Antibody variants against an Aeromonas DUF1904 domain-containing protein

The antibody covers a surface of the Aeromonas DUF1904 domain-containing protein formed mainly by two helices and their adjoining loops, where alanines and leucines lie among charged side chains. VH covers the first helix, the loop after it and part of the second helix. VL sits mostly over the loop leading into the second helix.

Target sequence: MPHLRCRAMSQPDVERLSLTLIGELAALLGSDPAHFTLERLESTFVADGWPVHGSPMIEVHWFARSQEQQDAAARLITARVREIVGEGNKIAVLFFALERHAYYSDGAHF

Starting Fv: VH: QITLKESGPTLVKPTQTLTLTCTFSGFSLSSRYAANSWIRQPPGKALEWLALILALDDKENNPSLKSRLTVTKDTSKNQVVLTMTNMDPVDTATYYCARLVTREMRVYWGQGTLVTVSS VL: DIQMTQSPSSLSTSVGDRVTITCRASQGIDDYVAWYQQKPGKAPKLLIYEADKLQSGVASRFSGSGSGTDFTFTISSLQPEDVATYFCQQNLGVGRTFGQGTKLEIK

A model of the two together, with the target as the first chain:
């Protein structure tokens, strides 16, 4: 079920990310890669009344894992994004744990 | 045909370092849709997961053994290597290597190798 | 560590009977449970992943259910070739731990 949302990354960069990250993350977690989704969000970042460049921010919406697996996932996501965006950016990875009963698919919860 | 085979010493003395090699055929260690793992099983006891390694050397170790375990791979030889320091008689077990292929959700196992730790 | 406790430790039953093996996790592990079959002298074989998903090529008499802390593995009609030890494994948390196993025999 992991759903990844990418902010402050271009469409070509997210397409490149999809070629590496999903397989590796699925292998780390021992999950079927077909359960993973990757979404690019268009965002406008603002500071002091002006548009600014945002730094890459990846949200992981999932059913929670151990801290050790979450740390490993965060390192993996950071490394794959770094390979694409280079050294000039801070990369944020945020984890959002869902309750199973809060996730509905075709009207039925997990 | 995917095959895995463990190789290394079958007898180790207490305090020595164990090195086991898993040799693979029929697939590429560079696949990003697979994880290579080591698992052990003491005679008549439960399986114990030891570690995994991914295509680009991302790793996870069993935290109860973390300081003793090192997993590496050699893509030119198509091998994954387990190193385990300070062996003790309680570490006597059959050691398996395994490969999860996530696109199939299938686990391929080696035949296992018994490692005995005794004086 | 997340501990996995199987019950029973051994079971003897007849061909055609329904077999039920349970596994309890020491904390919530969602549906990240696998079930393995191991015959003597052989490596384990994955049967069920994600609590209830049957691996490709595994007979439909095998099934799994549960979520959270309590999980059940079922053989709907025992066959002679199902004599083995069965293990659960959690794949969510620390150590990716296995249950102690259930030895299944035909009486």
């Amino acid at each position: 079920m992991p759903h990844l949302r990418c902010r402050a990354m271009s469409q070509p960069d997210v397409e490149r990310l999809s070629l590496t990250l999903i397989g590796e993350l699925a292998a780390l977690l021992g999950s079927d890669p077909a359960h993973f989704t990757l979404e690019r969000l268009e965002s406008t970042f603002v500071a002091d009344g002006w548009p600014v460049h945002g730094s890459p921010m990846i949200e992981v919406h999932w059913f929670a894992r151990s801290q050790e697996q979450q740390d490993a996932a965060a390192r993996l996501i950071t490394a794959r994004v770094r390979e694409i965006v280079g050294e000039g950016n801070k990369i944020a990875v945020l984890f959002f744990a869902l309750e199973r009963h809060a996730y509905y698919s075709d009207g039925a919860h997990f | 045909q995917i095959t895995l085979k463990e190789s290394g010493p079958t007898l180790v003395k207490p305090t020595q370092t164990l090195t086991l090699t898993c040799t693979f055929s029929g697939f590429s260690l560079s696949s990003r849709y697979a994880a290579n793992s080591w698992i052990r099983q003491p005679p008549g006891k439960a399986l114990e997961w030891l570690a995994l390694i991914l295509a680009l050397d991302d790793k996870e170790n069993n935290p109860s053994l973390k300081s003793r375990l090192t997993v590496t791979k050699d893509t030119s030889k198509n091998q994954v290597v387990l190193t385990m320091t300070n062996m003790d008689p309680v570490d006597t077990a059959t050691y398996y290597c395994a490969r999860l292929v996530t696109r199939e959700m299938r686990v391929y196992w080696g035949q296992g190798t018994l490692v005995t730790v005794s004086s | 560590d997340i501990q996995m406790t199987q019950s029973p430790s051994s079971l003897s039953t007849s061909v055609g009977d329904r077999v039920t093996i349970t596994c309890r996790a020491s904390q919530g592990i969602d549906d990240y449970v696998a079930w393995y079959q191991q015959k003597p002298g052989k490596a384990p074989k994955l049967l069920i992943y994600e609590a209830d998903k049957l691996q490709s090529g595994v007979a439909s008499r095998f099934s799994g259910s549960g979520s959270g802390t309590d999980f059940t593995f079922t053989i709907s009609s025992l066959q002679p070739e199902d004599v083995a030890t069965y293990f659960c494994q959690q794949n969510l948390g620390v150590g990716r731990t296995f249950g102690q196993g259930t030895k299944l025999e035909i009486k």

Numbering is sequential along each chain. All structures and outcomes here are computed predictions, and none is measured in a lab. Each trial is built on and compared with the baseline, the best design so far.

1. VL takes two edits in CDR-L3, L to Y at position 92 and G to D at position 93. Predicted binding is much stronger. Y92 keeps the leucine's contact with target R65 and its backbone hydrogen bond with target S66, and now also rests against S66. D93 hydrogen-bonds to S66, which glycine only grazes, despite lying near the like charge of target E68. VL V94 gains contact with target E68 and Q69. A closer fit along this loop probably explains the gain, though neither edit is isolated. Both enter the baseline.

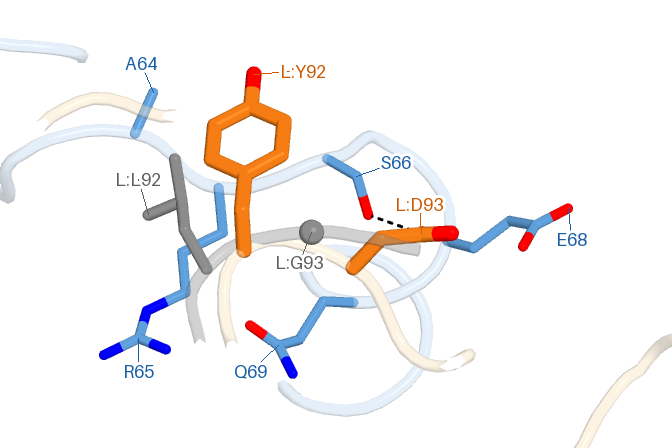
VL L to Y at position 92 and G to D at position 93 by target R65, S66 and E68, with old side chains gray, new ones orange and target residues blue. Only one of the repeated predictions is pictured each time, with dashes for its possible hydrogen bonds; the discussion ignores those that don't recur across predictions.

2. The edit is A to V at position 35 of VH, in CDR-H1. Predicted binding is essentially unchanged. Both side chains touch target A27, so the extra methyl groups appear to fit without finding a new partner. The baseline keeps alanine.

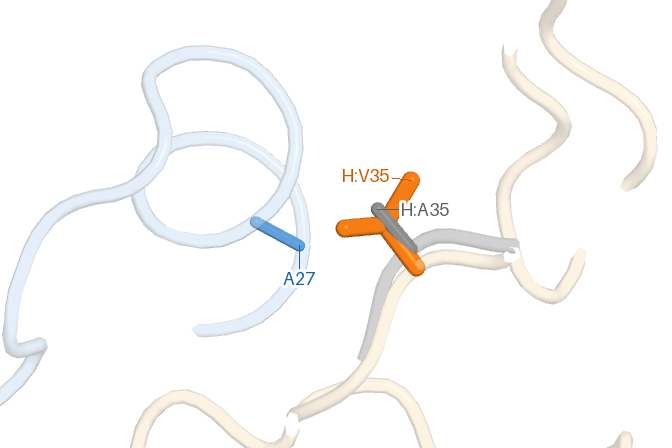
VH A to V at position 35, beside target A27.

3. In CDR-H2, VH changes from L to I at position 56. Computed binding stays about level. Isoleucine lies against target E24 and R80 just as leucine does, suggesting that where the side chain branches matters little here. Leucine stays.

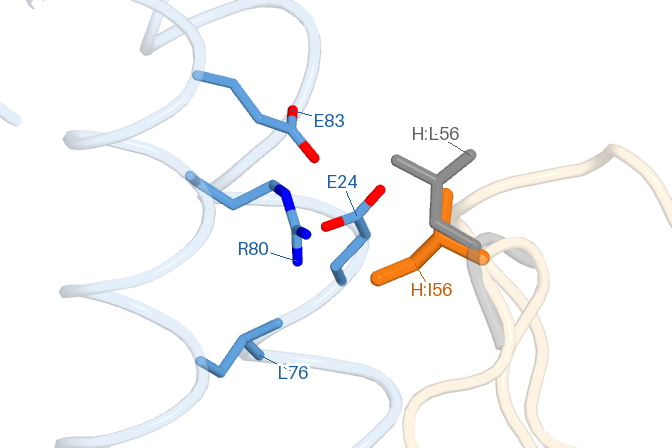
VH L to I at position 56, with target E24, L76, R80 and E83.

4. VH goes from R to F at position 32, in CDR-H1. The modelled interaction gets stronger. The salt bridge to target E24 disappears, but phenylalanine retains contact with target T20 and E24 and the backbone hydrogen bond to E24. The backbone of VH L56 gains a hydrogen bond to E24 too. The ring may cover this helix surface well enough to make the charge pair dispensable. F32 is carried forward.

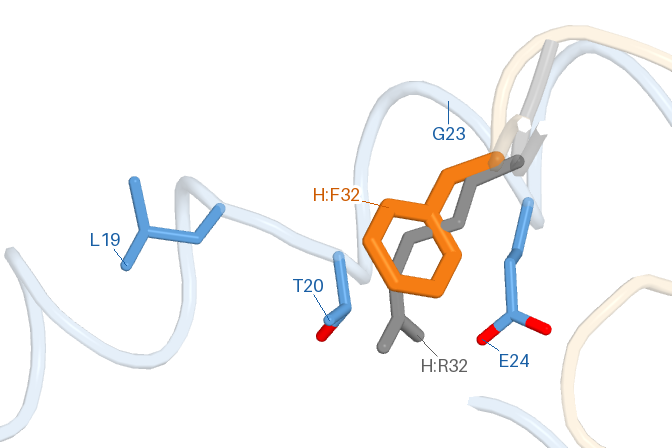
VH R to F at position 32, with target T20, G23 and E24.

5. Two VH edits come together, A to V at position 55 in CDR-H2 and M to N at position 105 in CDR-H3. Predicted affinity is far lower. Methionine lies along target S31 and D32, whereas the shorter, polar asparagine hardly reaches D32. Position 55 only skims target E24 either way, but VH L56 loses its contacts with E24, and VH L54 trades target A27 for L76. Lost methionine contact, a shifted CDR-H2 or both could be responsible. Neither edit is kept.

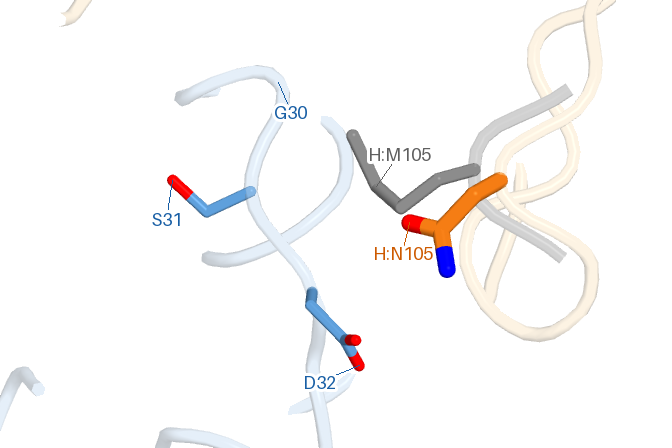
VH M to N at position 105, with target G30, S31 and D32.

6. This trial pairs S to D at position 31 of VH (CDR-H1) with G to N at position 95 of VL (CDR-L3). Computed binding goes up. Neither position touches the target consistently, before or after, so direct contacts do not explain it. Elsewhere, VH L54 meets target L76, VL Y32 hydrogen-bonds to target R65, and the VL N91 backbone bonds to target Q69. An indirect effect on loop shape is plausible. Both edits join the baseline.

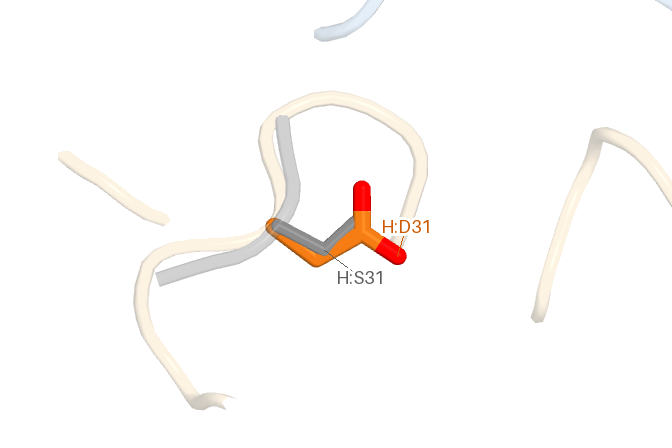
VH S to D at position 31, with no target residue near enough to draw.

7. The edits are D to E at position 58 of VH (CDR-H2) and Y to N at position 92 of VL. Predicted binding is weaker. E58 preserves the contact with target L76 and the salt bridge to target R80. N92 hydrogen-bonds to the target backbone at A64 and S66, but lacks tyrosine's bond to R65 and its close fit against S66. The contacts gained in trial 6 also vanish. Losing the ring is a plausible cause, though E58 may contribute. The baseline stands.

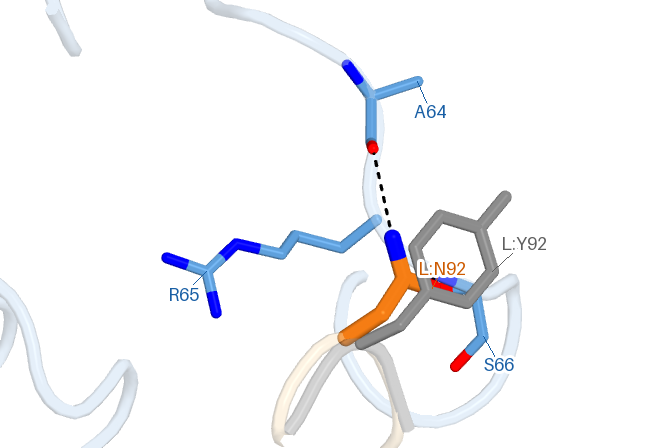
VL Y to N at position 92, with target A64, R65 and S66.

8. VH takes F to L at position 32, and VL takes Y to F at position 32, in CDR-L1. Predicted affinity is about the same. The leucine still covers target T20 and E24, though without the backbone hydrogen bond. The VL ring stays against target R65, while removing its hydroxyl costs hydrogen bonds to R65 and the target F63 backbone. Those bonds seem dispensable in this combination. Neither edit is adopted.

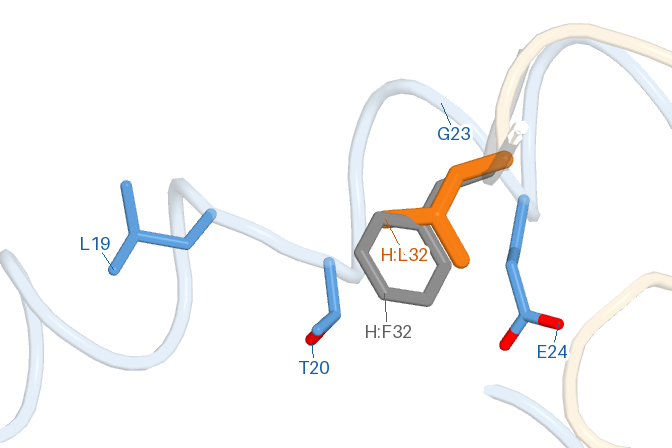
VH F to L at position 32, with target T20, G23 and E24.

9. VH changes from F to R at position 32 and from L to K at position 56. The modelled interaction holds roughly steady. R32 regains its salt bridge with target E24 but sits near the like charge of target R80. K56 gives up target T20 and E24, stays against R80 and pairs with target E83. Since arginine is the weaker option in trial 4, lysine may be offsetting a cost. The baseline retains F32 and L56.

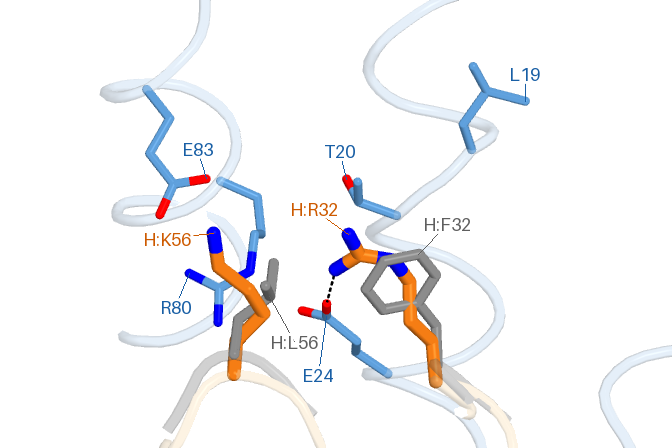
VH F to R at position 32 and L to K at position 56, with target T20, E24, R80 and E83.

10. VH receives Y to S at position 33 in CDR-H1 and T to L at position 102 in CDR-H3. Computed binding goes down sharply. Tyrosine covers target G23 and P33, while serine only brushes G23 and A27. L102 keeps threonine's contacts with target A27 and P33 and adds A26, but VH L100 leaves target G30. Glycine and proline offer good surfaces for a ring, so its removal may be costly, although the bulkier leucine could also displace CDR-H3. Both edits are dropped.

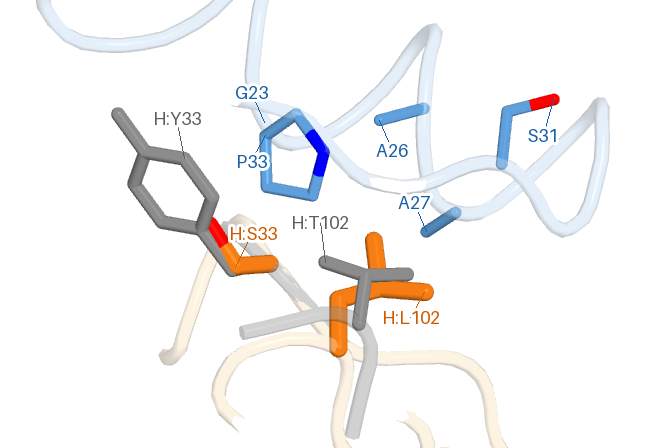
VH T to L at position 102 and Y to S at position 33, with target G23, A26, A27 and P33.

11. The single edit is D to Y at position 93 of VL. Predicted binding is reduced. Tyrosine touches target S66 and E68 and removes the like-charge pairing, but aspartate's hydrogen bond to S66 is gone, as is the bond from VL Y92 to the target R65 backbone. A short hydrogen-bond acceptor appears to suit this spot better than a large ring. D93 remains.

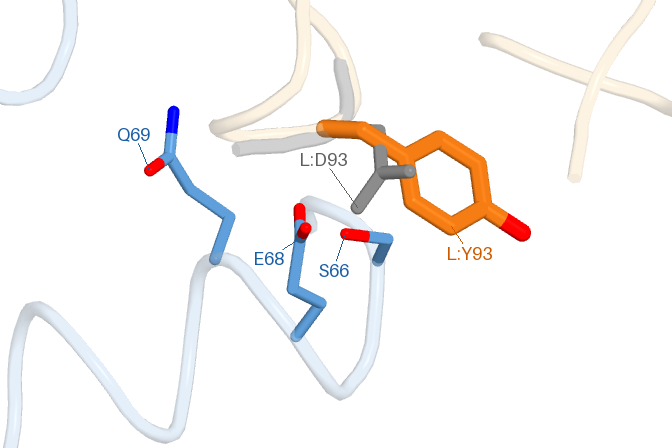
VL D to Y at position 93, with target S66, E68 and Q69.

12. In CDR-H2, VH takes L to M at position 52 and E to Y at position 60. Predicted affinity shows little change. Methionine settles against target L28, which leucine scarcely reaches. Y60 also meets L28 and keeps target A72, but forfeits the salt bridge to target R75. Meanwhile VH L54 loses target E24 and L28, so gains and losses may cancel. The baseline is unaltered.

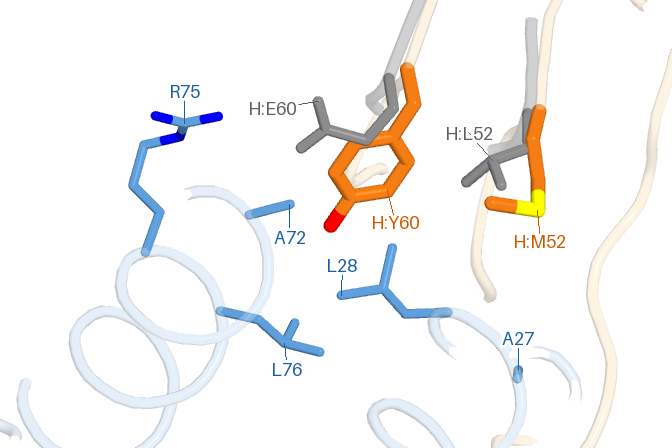
VH E to Y at position 60 and L to M at position 52, with target L28, A72 and R75.

13. This trial combines F to L at position 32 of VH with R to Y at position 96 of VL, in CDR-L3. The modelled interaction gets weaker. L32 keeps phenylalanine's contacts. Y96 preserves arginine's hydrogen bond to the target L28 backbone and adds one to target Q69, yet VH L54 leaves L28 and VL Y92 loses its bond to target R65. Because L32 is tolerated in trial 8, suspicion falls on Y96, perhaps through disturbance of its neighbours. Neither edit is retained.

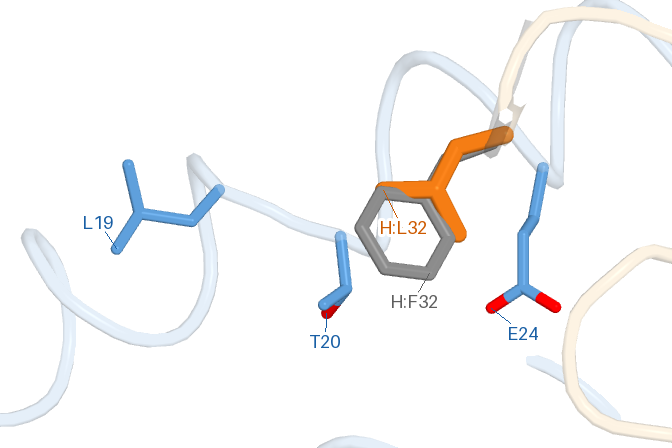
VH F to L at position 32, with target L19, T20 and E24.

14. VH goes from L to Y at position 100, in CDR-H3. Computed binding is about the same. Tyrosine sits against target G30 as leucine does and adds a hydrogen bond to its backbone. That bond may only repay the cost of taking the polar groups out of water. Leucine stays.

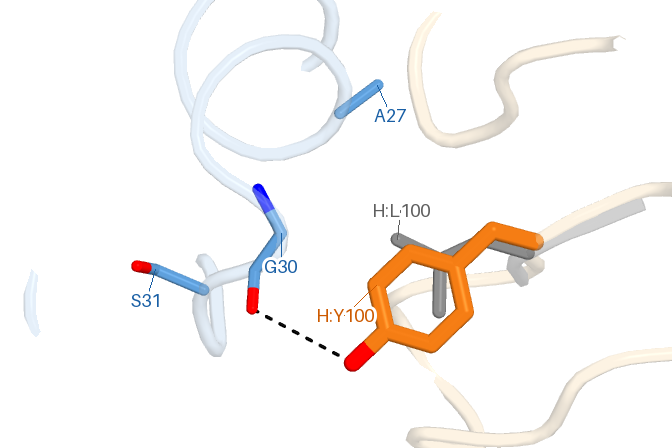
VH L to Y at position 100, with target A27, G30 and S31.

15. The edits are L to S at position 56 of VH and Y to L at position 92 of VL. Predicted affinity is lower. Serine replaces leucine's nonpolar contact with target T20, E24 and R80 by side-chain hydrogen bonds to E24 and R80. L92 still touches target R65 and S66 but lacks tyrosine's bond to the R65 backbone, and VL N91 loses its bond to target Q69. As in trial 7, this fits a preference for tyrosine without isolating it. The baseline keeps both its residues.

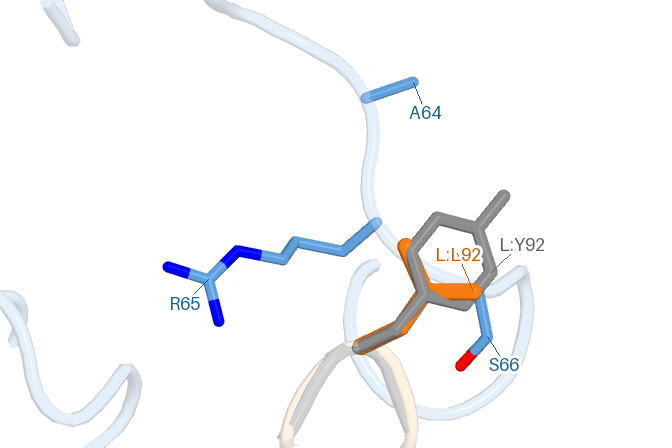
VL Y to L at position 92, with target A64, R65 and S66.

16. VH takes Y to L at position 33 and A to W at position 55. Predicted binding is weaker. Leucine keeps tyrosine's contacts with target G23 and P33, and tryptophan, like alanine, only grazes target E24. VH T102 loses target P33, but otherwise the contacts explain little. A poorer fit at 33 or excess bulk at 55 could be the cause. Neither edit is carried forward.

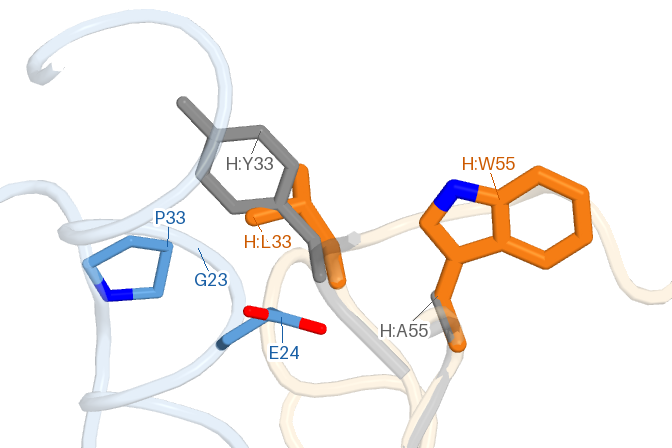
VH Y to L at position 33 and A to W at position 55, with target G23, E24 and P33.

The best design overall is the baseline set in trial 6, with predicted binding far stronger than that of the start. It differs by VH D31 and F32 and by VL Y92, D93 and N95, and its interface is modelled with confidence.

Final Fv: VH: QITLKESGPTLVKPTQTLTLTCTFSGFSLSDFYAANSWIRQPPGKALEWLALILALDDKENNPSLKSRLTVTKDTSKNQVVLTMTNMDPVDTATYYCARLVTREMRVYWGQGTLVTVSS VL: DIQMTQSPSSLSTSVGDRVTITCRASQGIDDYVAWYQQKPGKAPKLLIYEADKLQSGVASRFSGSGSGTDFTFTISSLQPEDVATYFCQQNYDVNRTFGQGTKLEIK

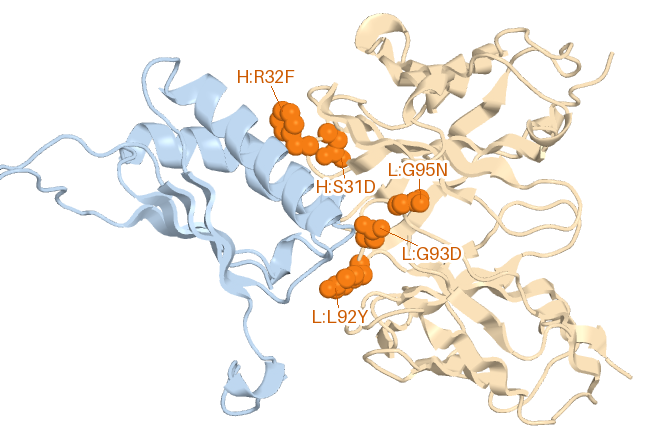
The whole final complex, with the target pale blue, the binder pale orange and side chains that differ from the start as orange spheres.

Over the target's first helix and the following loop, the predictions favor sizeable, uncharged side chains: VH F32 on T20 and E24, VH Y33 on G23 and P33, and VH M105 on S31 and D32. Of these, only F32 is tested alone, and leucine or arginine can match it alongside another edit. Between the helices, the favored design places the nonpolar VH L54 and L56, while the acidic VH D58 and E60 pair with target R80 and R75.

Around target R65 and S66, the predictions favor a ring beside a short hydrogen-bond acceptor, VL Y92 and D93. VL R96 bonds to the target L28 backbone, and the untested VL D30 and D31 pair with target R100. VH D31 and VL N95 are favored together despite making no steady contact.

The predictions argue against tyrosine at VL 93. On the less certain evidence of paired edits, they also discourage replacing VH Y33, VH M105, VL Y92 or VL R96, and enlarging VH A55 or T102. An added hydrogen bond or salt bridge does not reliably raise predicted affinity on this surface.